# Substitutions in a minibinder against L-dopachrome isomerase

The target was L-dopachrome isomerase from Protostomia.

Target sequence: MPTFVVNTNLPKDKIPPDFLQQTSAFLAKQLEKPEFYVVVRVNPDQMMITAGTNEPCAIVELHNITDGAKNKENAEAITNFIESTLAIPKSRFYVIFTNLRREDIAFQGKTFA

Starting binder sequence: SGFSRLRALLRSLGMTAEQVEAQREALNRLVVELERSGRLLPGLSFPETWAEASAELLARSNPAVRTPENRRRVREAVLDYQ

Co-folded model of the target and the binder:
């Protein structure tokens, strides 16, 4: 059950119009999870600074039910995807992994435990 | 990965890589249909209902899944796929 959030100072019109669909399909394939369970959120126009400058930057978060064994592999794939789709240099965003336990997330009023 | 446990299990039970991919696609269709129906199995959450329905679907097409032990292993692997 992946939830993926991009916070960026990019203006909304710099986000590709099909970015949500592209990202949802990419994550389902990359994480080998049903796309049904994939949630993607993009927050453009954020007041952000990294490395002391306001040039394009982001904070990228992946929350997923996993033990984290694939985080190194997924970090490379997600970083390449964000750089290629949003044109934000790899040096200007972090990818934060949150390895959820089944009891940490709920759907239709019940946890996945 | 999320599907790797189910893939390994189905391969060990004699399915080819192509058959495993076809089953993954069938399970992905099943979760959409179950959500649209709004029906849960008695006492089960939606993830549990999908895991049970998935095990039933796989058992119909693969006799090796029909044993109680392999039904259980499939259910658990489908929970990991979520």
């Amino acid at each position: 059950m992946p939830t993926f959030v991009v916070n960026t100072n990019l203006p909304k019109d710099k986000i590709p119009p099909d970015f949500l669909q592209q990202t949802s399909a990419f994550l389902a394939k990359q994480l080998e999870k049903p796309e049904f369970y994939v949630v993607v959120r993009v927050n453009p126009d954020q007041m952000m600074i990294t490395a002391g400058t306001n040039e394009p930057c982001a904070i990228v978060e992946l929350h997923n039910i996993t033990d984290g064994a694939k985080n190194k592999e997924n970090a490379e794939a997600i970083t390449n995807f964000i750089e290629s789709t949003l044109a934000i240099p790899k040096s200007r965003f972090y990818v934060i992994f949150t390895n959820l336990r089944r009891e940490d997330i709920a759907f239709q009023g019940k946890t996945f435990a | 990965s999320g599907f790797s446990r189910l893939r390994a299990l189905l391969r060990s039970l004699g399915m080819t890589a192509e058959q495993v991919e076809a089953q993954r696609e069938a399970l992905n269709r099943l979760v959409v249909e179950l959500e649209r129906s709004g029906r849960l199995l008695p006492g089960l959450s939606f993830p549990e209902t999908w895991a049970e329905a998935s095990a039933e679907l796989l058992a119909r097409s693969n006799p090796a899944v029909r044993t109680p032990e392999n039904r259980r292993r499939v259910r658990e692997a489908v929970l990991d796929y979520q």

All structures and effects on binding described here came from computation, not from experiment.

## V31->I

As the predictions had it, V31->I was probably a loss for binding. In the binder's second helix, valine had rested against target F36, and isoleucine reached P34 as well. However, binder N28 and W50 left P34, and binder D80 lost its salt bridge to target R102. The extra methyl group may have displaced its neighbours.

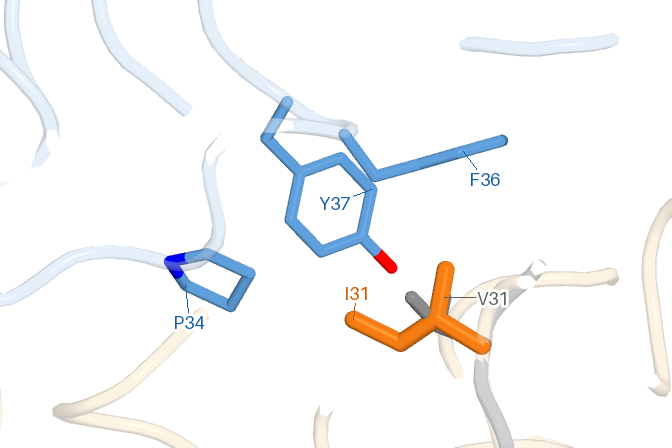
V31->I beside target P34, F36 and Y37, with the old side chain gray, the new one orange and target residues blue. Only one of the repeated predictions is pictured each time, with dashes for its possible hydrogen bonds; the text counts only contacts that most of the models share.

## P47->W

Grafting P47->W onto the parent loosened its predicted grip. Proline, in the third helix, had lain against target F112, and the much larger tryptophan found no additional partner. Binder Q82 switched its hydrogen bond from target Y37 to R102, and the D80 salt bridge disappeared. A compact residue seemed better suited here.

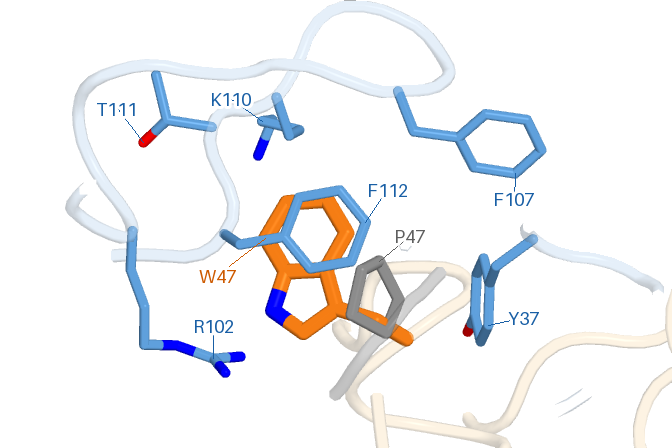
P47->W among target Y37, R102, F107, K110, T111 and F112.

## V31->F/L79->W/Y81->W

With V31->F/L79->W/Y81->W, the modelled hold on the target loosened greatly, and no reliable complex emerged. In the parent, V31 had met target F36, while in the fourth helix L79 had grazed R102 and Y81 had covered E32, K33 and P34. Every replacement added bulk, so crowding was plausible, but no single substitution could be blamed.

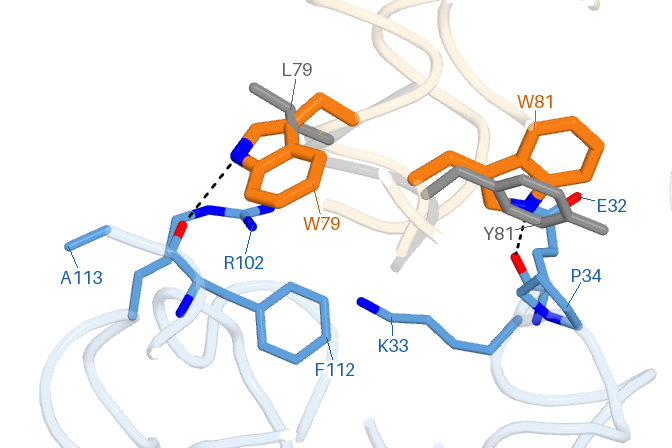
Y81->W and L79->W near target E32, K33, P34, R102, F112 and A113.

## Q82->M

Q82->M was a large predicted loss, leaving the binder's placement uncertain. The terminal glutamine had formed a backbone hydrogen bond with target M1, hydrogen-bonded to Y37, and lain against Y37 and F112. Methionine is similar in length but lacks the amide, suggesting that this site needed polar bonding as well as shape.

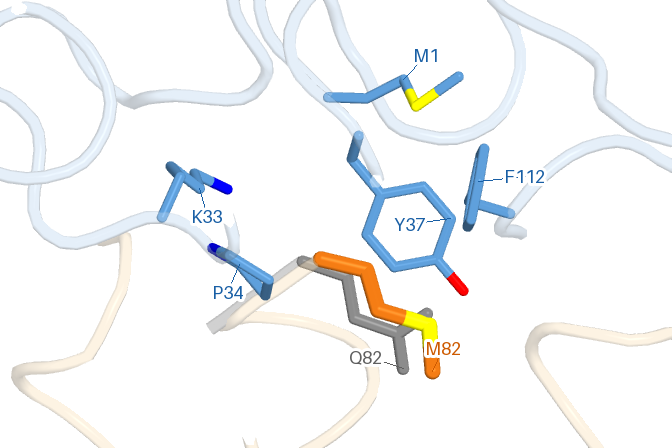
Q82->M with target M1, K33, P34, Y37 and F112.

## L79->K

Introducing L79->K improved the computed grip, and this variant became the parent. Where leucine had only brushed target R102, lysine settled against it and made a hydrogen bond through the backbone. Both residues are positive, so the benefit probably came from positioning rather than charge attraction.

Binder G2 also gained a backbone hydrogen bond with target L31. The D80 salt bridge vanished and Q82 traded its hydrogen bond to Y37 for one to R102, but that had also happened with P47->W and could not alone explain the gain.

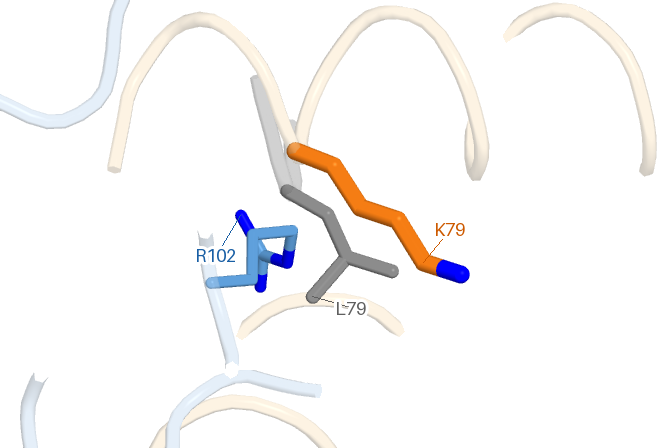
L79->K beside target R102.

## F46->R

With F46->R, the predicted hold loosened sharply. From the third helix, phenylalanine had nestled among target F36, Y37, F107 and Q108, whereas arginine found no lasting partner. Binder N28 and W50 also left target P34, and S45 left K110. This largely aromatic patch apparently favored a nonpolar ring over a flexible, charged side chain that is costly to bury.

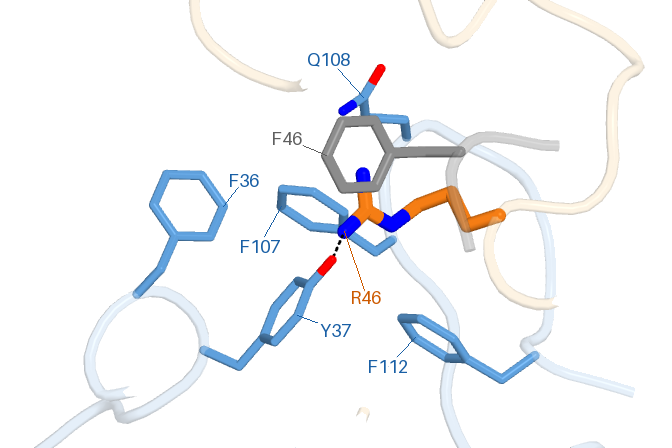
F46->R among target F36, Y37, F107, Q108 and F112.

## F46->W

F46->W counted as a loss for predicted binding. Tryptophan kept contact with target F36, F107 and Q108 and hydrogen-bonded to Y37. Yet binder W50 came away from P34 and Y37, and N28 from P34. Aromatic character was not sufficient, perhaps because the larger ring pushed neighbouring residues off the target.

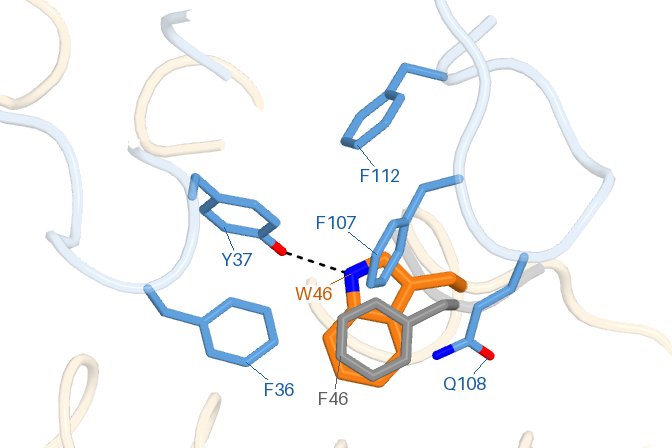
F46->W among target F36, Y37, F107, Q108 and F112.

## R7->L

Placing R7->L in the parent weakened its modelled grip. Arginine, in the first helix, had formed a salt bridge with target E32, which the shorter, uncharged leucine could not replace. Binder S1 reached target T66, but G2 lost its bond to L31 and F46 left Y37. The charge pair had probably helped position the binder's N-terminal end.

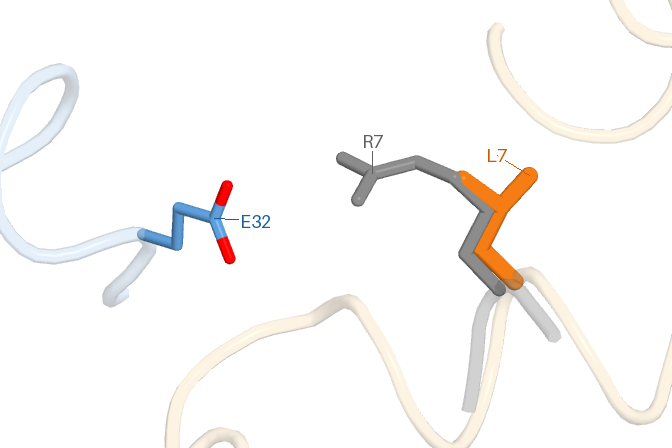
R7->L beside target E32.

## E48->K

With E48->K, the computed hold loosened. This third-helix glutamate had only skimmed target A113, and lysine made no stable contact. Elsewhere, binder N28, S45 and F46 parted from target P34, K110 and F36, respectively. The charge reversal may have acted indirectly, since the contacts at position 48 did not explain the result.

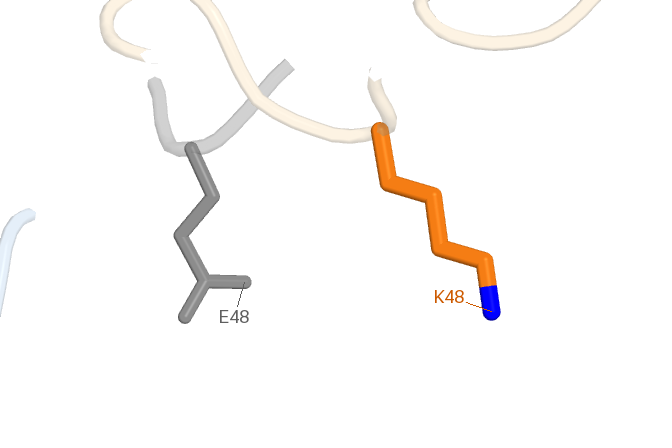
E48->K, with the old binder laid onto the new pose and no target residue close enough to be drawn.

## G2->N/S45->E/K79->R

G2->N/S45->E/K79->R was a severe predicted loss, with no dependable binding geometry. The binder's loop residues G2 and S45 had met target L31 and K110, respectively, and K79 had engaged R102. Replacing glycine restricts backbone freedom, and the other changes added charge or bulk, but their effects could not be separated.

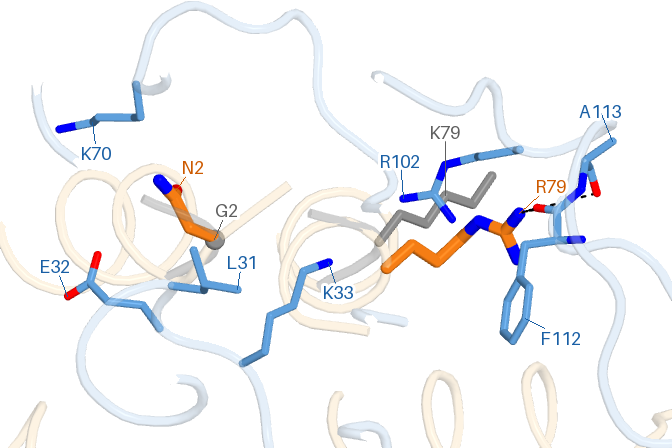
G2->N and K79->R near target L31, E32, K33, K70, R102, F112 and A113.

## F3->H/L40->A/Q82->D

Grafting F3->H/L40->A/Q82->D onto the parent greatly loosened the predicted grip, and the complex could not be modelled with confidence. First-helix F3 had rested on target E32 with a backbone hydrogen bond, while loop residue L40 had scarcely reached Q108. Q82 had contacted M1, K33, Y37, R102 and F112. Shortening it to a charged aspartate was a plausible cause, though an unproven one.

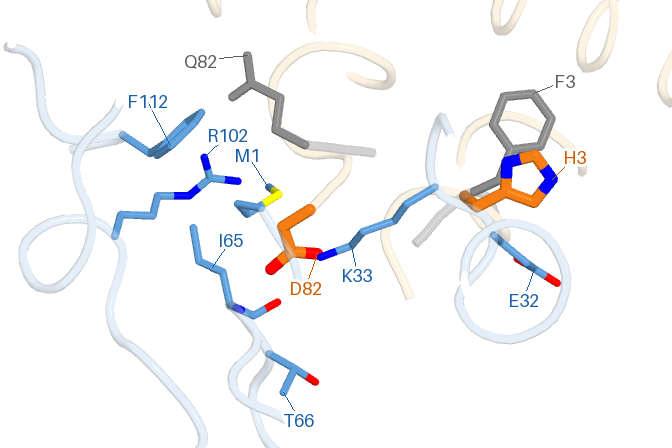
Q82->D and F3->H near target M1, E32, K33, I65, T66, R102 and F112.

## W50->Q

With W50->Q, the modelled hold tightened, and the substitution was carried forward. Tryptophan, in the third helix, had leaned on target P34 and Y37. Glutamine gave up P34, as did binder N28, but stayed against Y37 and hydrogen-bonded to it. A smaller polar partner for the tyrosine was apparently worth more here than a broad ring.

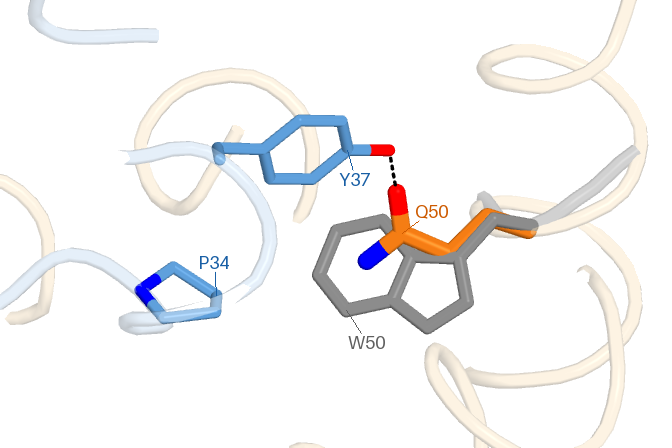
W50->Q beside target P34 and Y37.

## E18->A/E35->F/R71->K

E18->A/E35->F/R71->K was a gain for predicted binding and gave the next parent. Positions 18 and 71, in the second and fourth helices, had no persistent target contacts before or after. At position 35, in the second helix, glutamate had touched target F36, while phenylalanine met both F36 and F107. Binder N28 regained P34, and F46 left Q108. Exchanging a charge for a ring beside aromatic residues made chemical sense, but the credit belonged to the set.

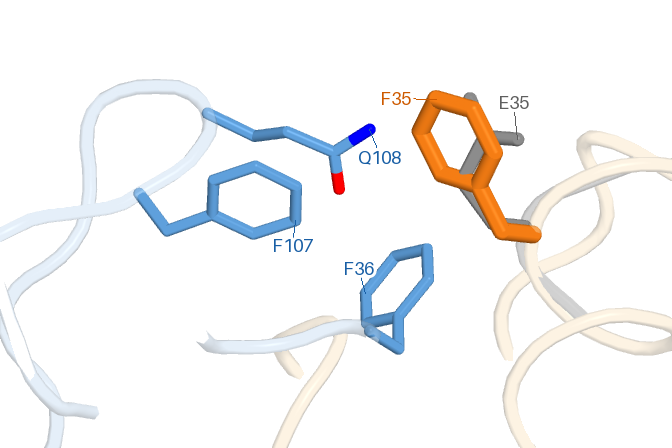
E35->F beside target F36, F107 and Q108.

## E48->K

Adding E48->K to this newer parent loosened the computed grip considerably. Neither glutamate nor lysine held a target contact, yet binder F46 again left target F36, and Q82 came off Y37. Lysine was thus disfavored in both backgrounds. Altered electrostatics within the binder or near the target's lysines might have been responsible, but direct contacts offered no explanation.

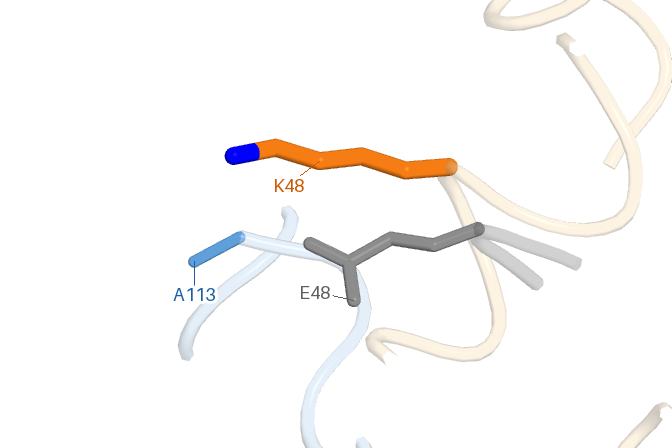
E48->K with target A113.

## S1->R/S45->E/Q82->E

With S1->R/S45->E/Q82->E, the predicted hold loosened drastically, and no trustworthy arrangement was found. Binder S1 had hydrogen-bonded to target E32, S45 had touched K110, and Q82 had hydrogen-bonded to R102. Each new charge looked complementary to that partner, but opposite charges also need suitable geometry and must pay for shedding water. The responsible substitution remained unidentified.

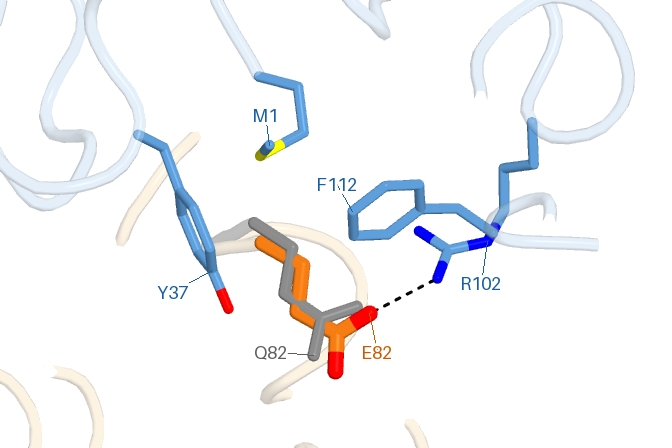
Q82->E near target M1, Y37, R102 and F112.

## F35->L

F35->L amounted to a large loss in modelled binding. Leucine retained phenylalanine's contacts with target F36 and F107 and even added Y37. However, binder V31 and F46 both left F36, and Q82 left Y37. The flat ring probably supported the surrounding cluster in a way that a branched aliphatic side chain could not.

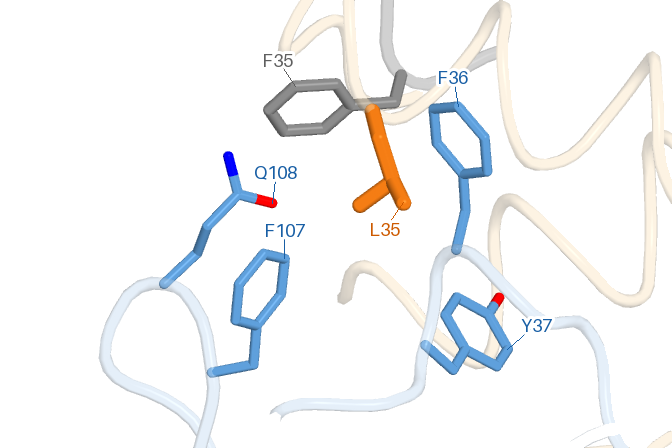
F35->L among target F36, Y37, F107 and Q108.

## The final design and the target's preferences

The best design carried E18->A/E35->F/W50->Q/R71->K/L79->K. It had a confidently modelled interface and was predicted to bind far better than the starting binder.

Final binder sequence: SGFSRLRALLRSLGMTAAQVEAQREALNRLVVELFRSGRLLPGLSFPETQAEASAELLARSNPAVRTPENKRRVREAVKDYQ

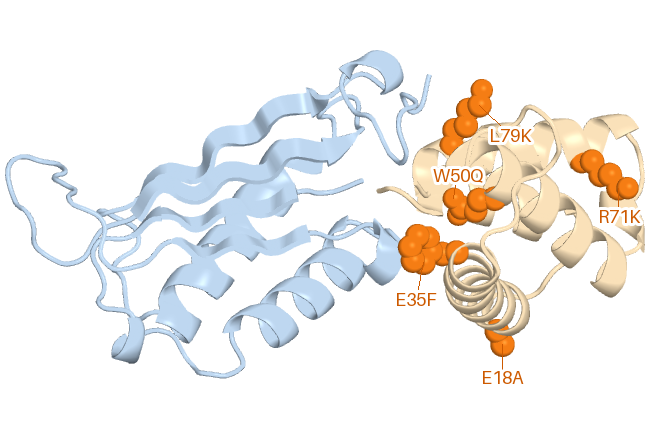
The whole final complex, with the target pale blue, the binder pale orange and side chains that differ from the start as orange spheres.

The predictions favored a closely fitted nonpolar cluster against target F36, Y37 and F107, with phenylalanine at binder positions 35 and 46 and, less certainly, valine at 31. Compact P47 suited target F112, and glutamine at 50 supplied a hydrogen bond to Y37.

Around this cluster, they favored arginine at binder position 7 for target E32, lysine at 79 against R102, and glutamine at 82, since every variant replacing it fared far worse. Binder S1, G2, F3 and Y81 also lined the target's L31 to P34 stretch, although none was tested alone.

The changes to avoid, on these predictions, were tryptophan at 46 or 47, arginine at 46, leucine at 7 or 35, methionine at 82 and lysine at 48. Extra bulk or a new contact was no guarantee of better predicted binding, especially when neighbouring residues lost their own partners.